# A nanobody against an actinomycete thiosulfate sulfurtransferase

The starting design was a nanobody that lay against helical and loop residues of a thiosulfate sulfurtransferase from Actinomycetes. All structures and binding effects described here were predicted by computation, and none was measured.

Target sequence: MTVTDTPTSRTLEIVHAAQEKLDRLTPQEAAAALDQGVLFIDTRTSEEQAADGVIPGAISVPRNAVEAFLDPTHRPLFTPEEAADLPPVPEPDQQVIVLCNLGLASSLSAASLQRIGLRGATDVEGGFQAWKAAGLPVVDASSS

Starting nanobody: EVQLVESGGGLVQAGGSLRLSCVASGIDLDRRVMAWYRQPPGNERDWVATIGRHGTFYADSVKGRFTVSRDNAKNTLYLQMNSLEPEDTATYYCWDRRSDIWGQGTLVTVSS

Computed backbone of the complex, before any changes:
């Protein structure tokens, strides 16, 4: 805990504020949720996925697109071609898991999804790196 | 002061059922993330189940057999354990994520 004389990161303040609004999941809880069919969004870049692998069953959605892709009121603005690759639209209270590499940016994304009306949106503590460290399933991005 | 008190453990034959209770005081269980863990004899504590505001989650070893629930009026967390196996023998603990407080545990012994 830094006391008064040390500058703090405004970015982390925003992240921590977002995290207070979330029922964040441990990697083990997130894995159980994924096995139960919970919508699981991996926002890591294609480069990160190529380097570190992917979580089987997760859907890749770029961080900058995740709100629009999961917002049912935005869906009519996509062309039919664009809409063909969108993830399923969750119900308002349905659990939705957002993943990033370290579990910081995904907290902001999950909080944004809640503001859109997805009350069950959350993220994974420690992100992909914690998932991998816990020994949970990872496969090569080039395999299936 | 936050306190969690588990009860309902005992001896049961394989295939049997038990319901564990965790009575909370000093916190309101409504909308709280709570979990059950178990510690088999001579082993580490293992995650069993979590109940949050928007979902419940189960370890693979108990999925389909155990159900976590809560009764907010009684401020009590439950673990319904069905189709018990000898591998389920453990001391079971409830845990409140926010306060990081554990109960004292209740022993479940499953005989073959």
């Amino acid at each position: 805990m830094t006391v008064t004389d040390t500058p703090t990161s405004r970015t982390l303040e925003i992240v921590h504020a977002a995290q207070e609004k979330l029922d964040r999941l441990t990697p083990q809880e997130a894995a159980a949720a994924l096995d139960q069919g919970v919508l699981f969004i991996d926002t890591r870049t294609s480069e990160e996925q190529a380097a570190d692998g992917v979580i089987p069953g997760a859907i890749s959605v770029p961080r900058n697109a995740v709100e629009a892709f999961l917002d049912p009121t935005h869906r009519p603005l996509f062309t039919p071609e664009e809409a063909a690759d969108l993830p399923p639209v969750p119900e308002p209270d349905q659990q939705v898991i957002v993943l990033c590499n370290l579990g910081l940016a995904s907290s902001l994304s999950a909080a944004s999804l809640q503001r859109i009306g997805l009350r069950g949106a959350t993220d994974v503590e420690g992100g992909f790196q914690a998932w991998k460290a816990a020994g949970l399933p990872v496969v090569d991005a080039s395999s299936s | 002061e936050v306190q969690l008190v588990e009860s309902g453990g005992g001896l049961v034959q394989a295939g049997g059922s038990l319901r564990l209770s965790c009575v909370a005081s000093g916190i309101d269980l409504d909308r709280r993330v709570m979990a059950w863990y178990r510690q088999p004899p001579g082993n580490e504590r293992d995650w069993v189940a979590t109940i949050g505001r928007h979902g419940t989650f189960y370890a693979d070893s108990v999925k389909g057999r155990f159900t976590v629930s809560r009764d907010n009026a009684k401020n009590t967390l439950y673990l319904q354990m069905n189709s018990l196996e000898p591998e389920d023998t453990a001391t079971y603990y409830c845990w409140d994520r926010r306060s990081d407080i554990w109960g004292q545990g209740t022993l479940v012994t499953v005989s073959s």

Numbering is sequential along each chain, rather than by an antibody scheme. The nanobody's framework W47 rested on the target's helical Q28, E29 and A32, while framework D60 sat near the like-charged target D35. In CDR1, V33 touched target D23.

In CDR2, T50 hydrogen-bonded to target E29, R53 formed a salt bridge with target D23, and H54 lay against target R119 and G120. The backbone of T56 bonded to target Q36, and F57 covered target L25 and A33. From CDR3, R97 reached target E29 and the backbone of target R24.

Each variant was compared with its parent, the best design up to that point. Mutations always refer to the nanobody.

## 1. R97→Y

R97→Y in CDR3 was predicted to diminish binding greatly. Arginine had supplied a salt bridge to target E29 and a hydrogen bond to the target R24 backbone. The variant had no reliable pose, but tyrosine's lack of charge offered a plausible explanation. The parent was retained.

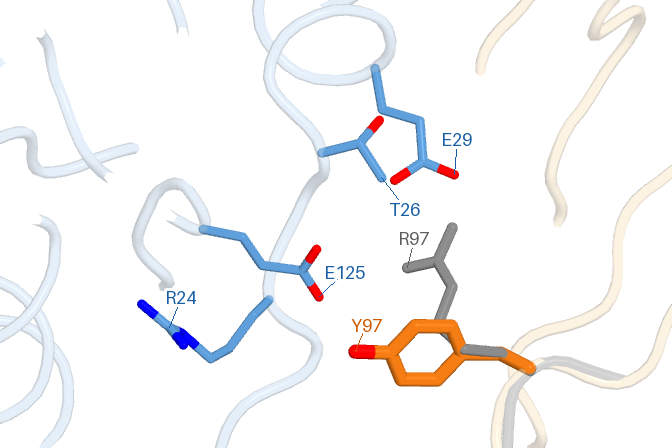
R97→Y laid onto the parent's pose near target R24, T26, E29 and E125, with the old side chain gray, the new one orange and target residues blue. Here and below, any dashes link polar atoms that lie close in one sampled model; the discussion ignores those that don't recur across predictions.

## 2. G55→H

With G55→H in CDR2, predicted binding fell sharply, and the mutation was dropped. Glycine had made no stable target contact, and the variant could not be placed with confidence. The contacts gave no explanation, although the loop may have needed glycine's small size or backbone freedom.

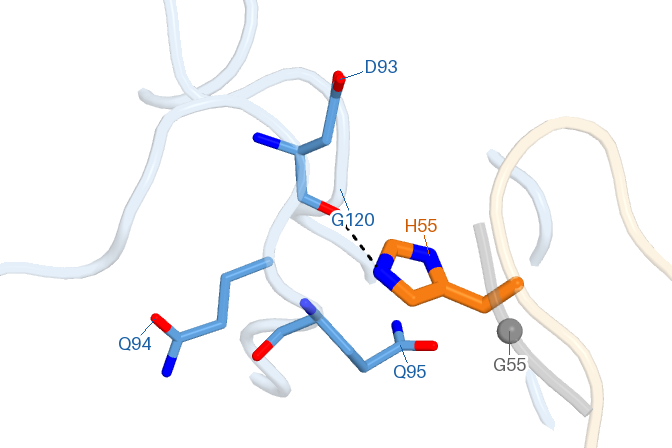
G55→H with target D93, Q94, Q95 and G120.

## 3. L29→I and H54→F

Together, L29→I in CDR1 and H54→F in CDR2 were predicted to boost binding. Nanobody position 29 made no persistent contact in either form. F54 gave up histidine's hydrogen bond to the target R119 backbone, but still lay against R119 and G120 and also reached D93. Broader nonpolar packing may have helped, though neither mutation was tested alone. This variant became the parent.

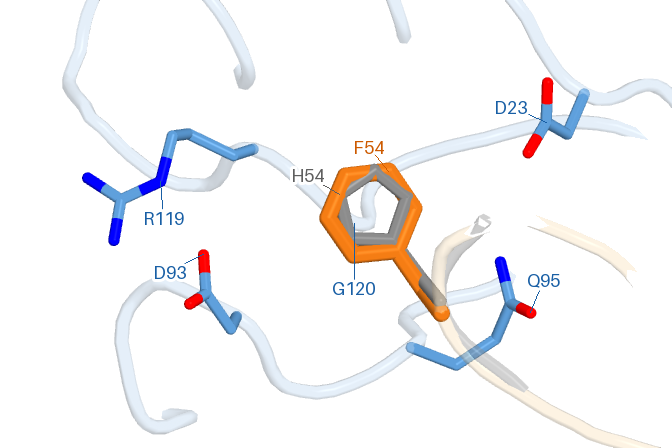
H54→F with target D23, D93, Q95, R119 and G120.

## 4. F54→G and R97→K

Combining F54→G with R97→K greatly reduced predicted binding, and neither was kept. No dependable pose emerged. Glycine removed the ring that had rested on target D93, R119 and G120, while lysine shortened the side chain serving target R24 and E29. This variant alone could not apportion the loss.

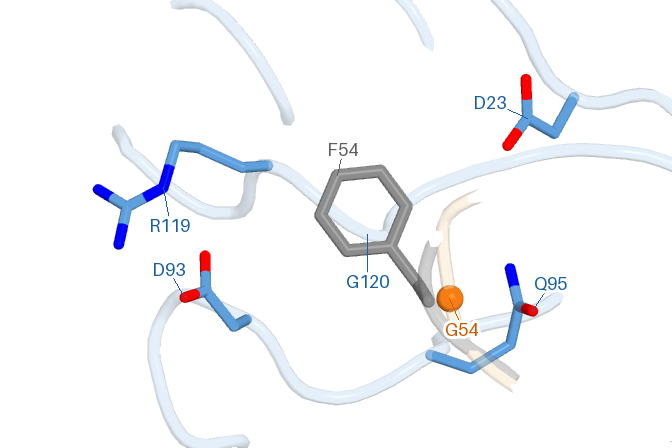
F54→G laid onto the parent's pose near target D23, D93, Q95, R119 and G120.

## 5. F54→W

F54→W was predicted to diminish binding, so phenylalanine stayed. Tryptophan touched the same target residues, D93, R119 and G120, and added a hydrogen bond to the R119 backbone. These contacts did not account for the decline; perhaps the double ring fitted less comfortably.

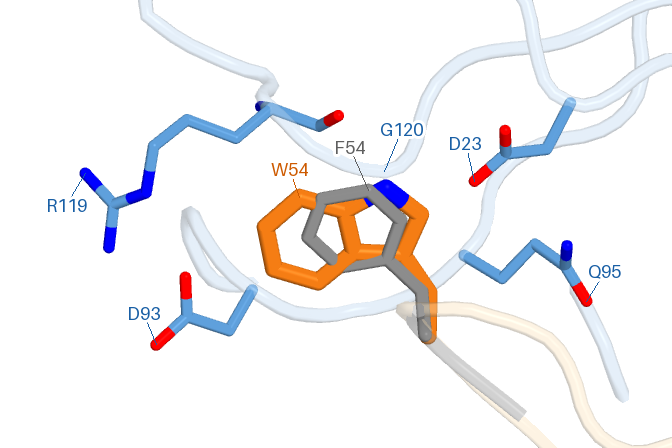
F54→W with target D23, D93, Q95, R119 and G120.

## 6. F54→M

Predicted binding was essentially unchanged by F54→M. Methionine maintained contact with target D93 and G120, though not R119, suggesting that a flexible nonpolar chain could stand in for the ring. The parent remained in place.

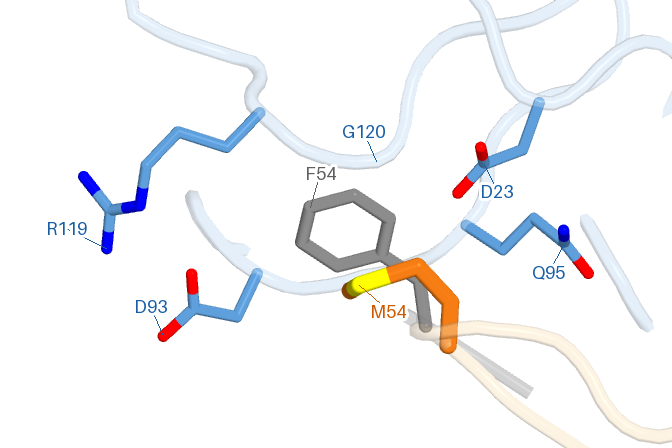
F54→M with target D23, D93, Q95, R119 and G120.

## 7. R53→E

The CDR2 charge reversal R53→E was predicted to boost binding greatly. Arginine's salt bridge and backbone hydrogen bond with target D23 gave way to a salt bridge between glutamate and target R119. Nanobody F54 also reached target Q95, and F57 exchanged target L25 for A32. Removing a positive charge near R119 may have mattered as much as the new pairing. E53 was carried forward.

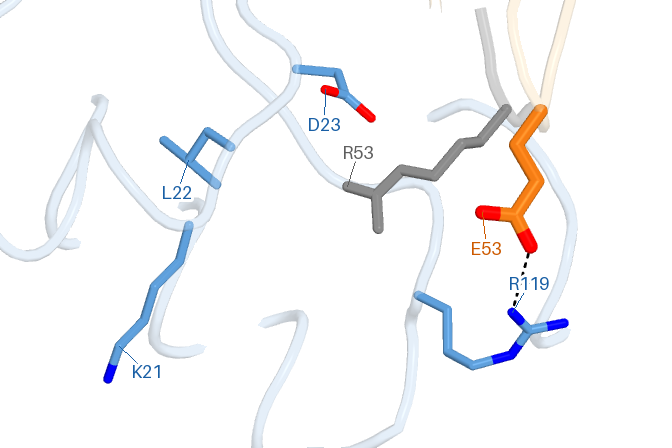
R53→E with target K21, L22, D23 and R119.

## 8. F54→R

F54→R caused a large drop in predicted binding and was discarded. Phenylalanine had lain across target D93, Q95, R119 and G120, whereas the variant had no convincing pose. Although D93 offered an opposite charge, arginine may have been repelled by R119 or been costly to shield from water.

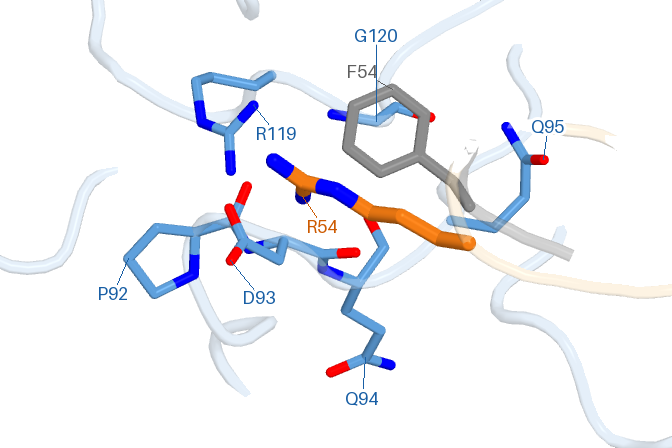
F54→R laid onto the parent's pose near target P92, D93, Q94, Q95, R119 and G120.

## 9. V33→Q

V33→Q in CDR1 improved predicted binding. Glutamine preserved valine's contact with target D23 and added a hydrogen bond to the target R24 backbone, which probably rewarded its longer, polar side chain. Meanwhile, nanobody R97 settled against R24 and switched its salt bridge from target E29 to E125. This variant became the parent.

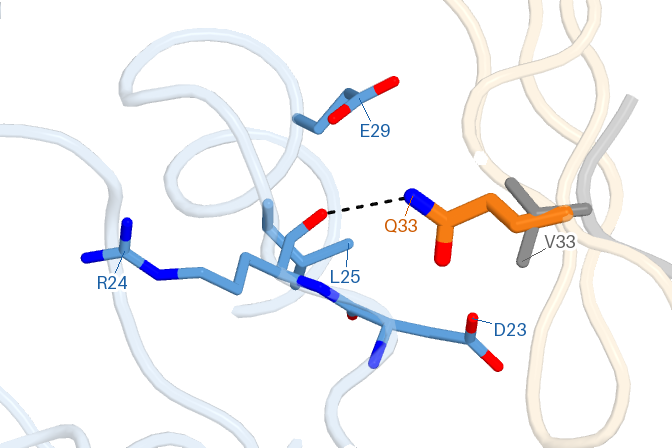
V33→Q with target D23, R24, L25 and E29.

## 10. F57→R

F57→R in CDR2 was predicted to diminish binding severely. Phenylalanine had covered target A32, A33 and Q36. Arginine still touched both alanines and hydrogen-bonded to target Q36 and Q95, but those bonds apparently could not repay replacing a ring with a charge on this small nonpolar patch. F57 was retained.

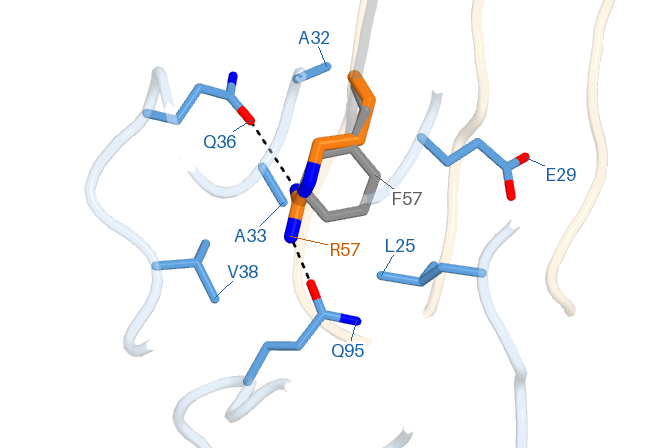
F57→R with target L25, E29, A32, A33, Q36, V38 and Q95.

## 11. R97→K

On its own, R97→K left predicted binding about the same, and the parent stood. Lysine kept the hydrogen bond to the target R24 backbone and the salt bridge to E125, while shedding arginine's packing and like-charge proximity with R24. Elsewhere, nanobody E53 approached the acidic target D23, and F57 regained target L25. This tolerance pointed to F54→G as the likelier cause of the loss in variant 4, although the parents differed.

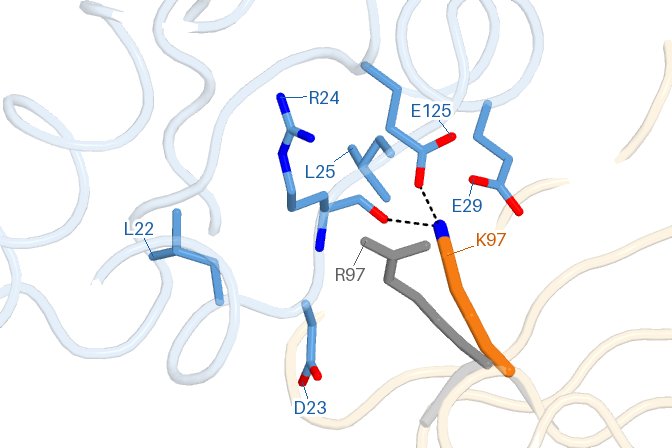
R97→K with target L22, D23, R24, L25, E29 and E125.

## 12. F54→I and T56→I

Predicted binding was much reduced by F54→I with T56→I, and both were dropped. I56 preserved the backbone hydrogen bond to target Q36. I54, however, left target D93, R119 and G120 to sit against target L25, Q95 and I97, and the salt bridge from nanobody E53 to R119 disappeared. Either mutation could have displaced the loop.

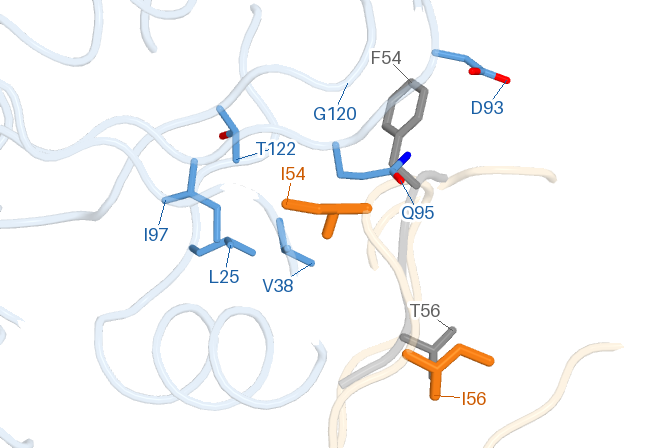
F54→I and T56→I with target L25, V38, D93, Q95, I97, G120 and T122.

## 13. E53→G and F54→L

The pair E53→G and F54→L was predicted to diminish binding. Glycine forfeited the salt bridge to target R119, while leucine touched target D93 and G120 but no longer Q95 or R119. Both mutations withdrew contact from R119, so either could have contributed. The parent was kept.

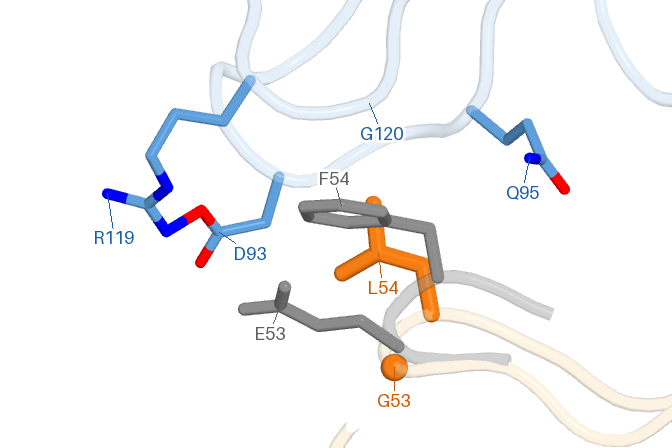
E53→G and F54→L with target D93, Q95, R119 and G120.

## 14. F54→I and Y58→W

When F54→I accompanied Y58→W in CDR2, predicted binding fell steeply, and neither was adopted. I54 touched target Q95, G120 and T122, with a backbone hydrogen bond to Q95, but lost D93 and R119. W58 leaned on target Q36, which tyrosine had only grazed. Nanobody F57 traded Q36 for target L25, and R97 lost its packing against target R24 while regaining E29. Both I54 variants had now fared poorly, hinting that branching near the backbone was unsuitable, though isoleucine was never tested alone.

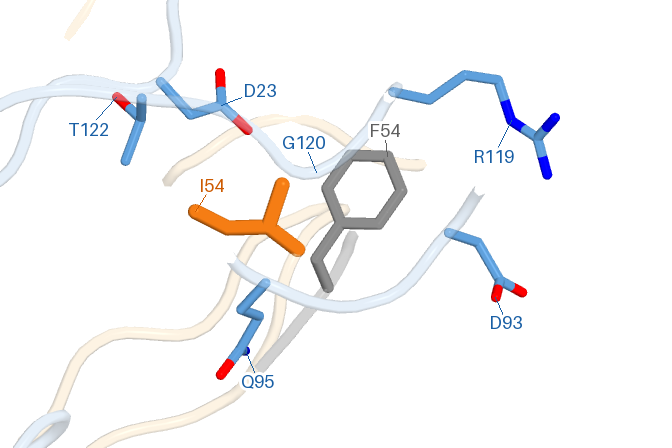
F54→I with target D23, D93, Q95, R119, G120 and T122.

## 15. E53→M and R97→L

Introducing E53→M and R97→L together was predicted to diminish binding greatly. No trustworthy pose was found. The nonpolar replacements could not reproduce the parent's salt bridges to target R119 and E125, respectively, a likely but shared cause. Both charged residues were retained.

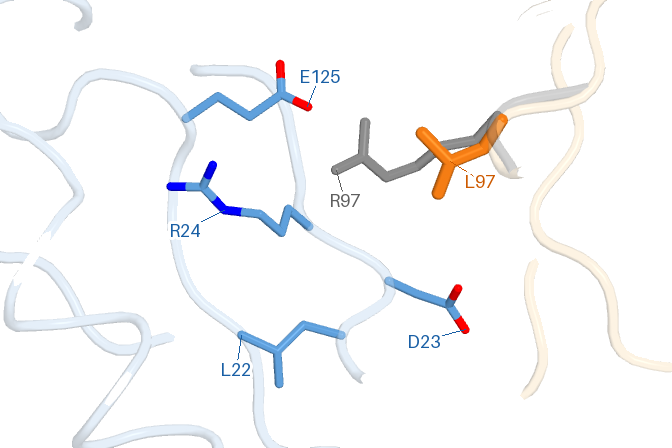
R97→L laid onto the parent's pose near target L22, D23, R24 and E125.

## 16. F57→Y and Y58→H

F57→Y with Y58→H made little difference to predicted binding, so the parent stayed. Y57 kept the ring contacts with target A32, A33 and Q36 and added a hydrogen bond to target Q95. H58, like the tyrosine before it, only brushed the target. Preserving the ring at position 57 seemed to matter more than adding a polar bond.

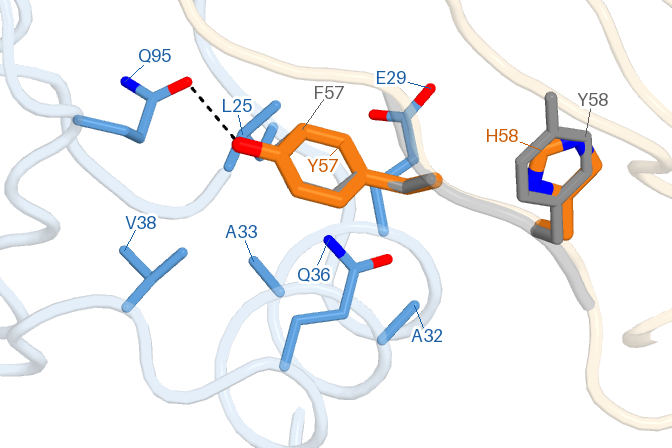
F57→Y and Y58→H with target L25, E29, A32, A33, Q36, V38 and Q95.

## 17. F54→Y

After F54→Y, predicted binding was roughly unchanged, and phenylalanine was kept. Tyrosine covered the same target residues, D93, Q95, R119 and G120. Nanobody F57 lost target Q36, and E53 lost its salt bridge to R119, suggesting that this bridge alone did not explain glutamate's advantage over arginine.

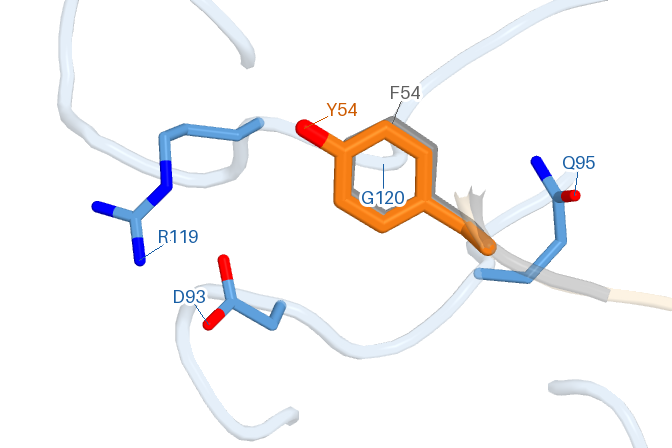
F54→Y with target D93, Q95, R119 and G120.

## What the predictions favored

The best design was variant 9, carrying L29→I, V33→Q, R53→E and H54→F. It had a confidently modelled interface and far better predicted binding than the start.

Final nanobody: EVQLVESGGGLVQAGGSLRLSCVASGIDIDRRQMAWYRQPPGNERDWVATIGEFGTFYADSVKGRFTVSRDNAKNTLYLQMNSLEPEDTATYYCWDRRSDIWGQGTLVTVSS

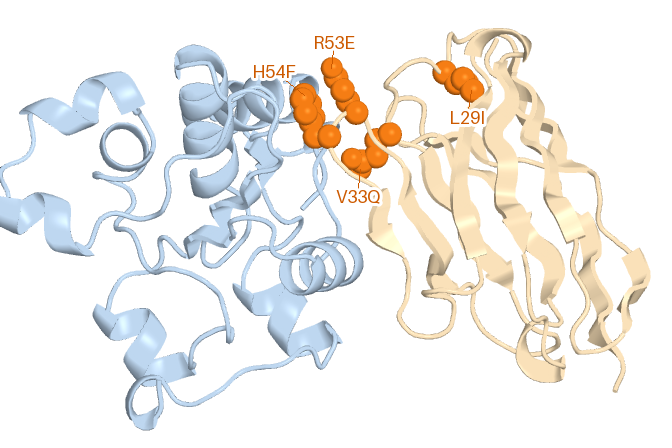
The final complex, with the target pale blue, the nanobody pale orange and side chains differing from the start as orange spheres.

The predictions favored glutamate over arginine at nanobody position 53, near target R119, and glutamine at 33, within reach of the target R24 backbone. Position 54 suited phenylalanine, tyrosine or methionine against the target loops around D93 and G120. Position 57 suited an aromatic ring over target A32 and A33, and position 97 a long cation, arginine or lysine, linking the target R24 backbone with E125. Nanobody W47 and T50 held the target helix around E29 but were never varied.

The predictions disfavored arginine at nanobody positions 54 and 57, tryptophan at 54, histidine in place of G55, and tyrosine at 97. Glycine, leucine or isoleucine at 54 and uncharged residues at 53 also fared poorly, though only in combinations. An added hydrogen bond accompanied a predicted gain at position 33, but brought none at the aromatic sites, where fit and nonpolar character appeared to count for more.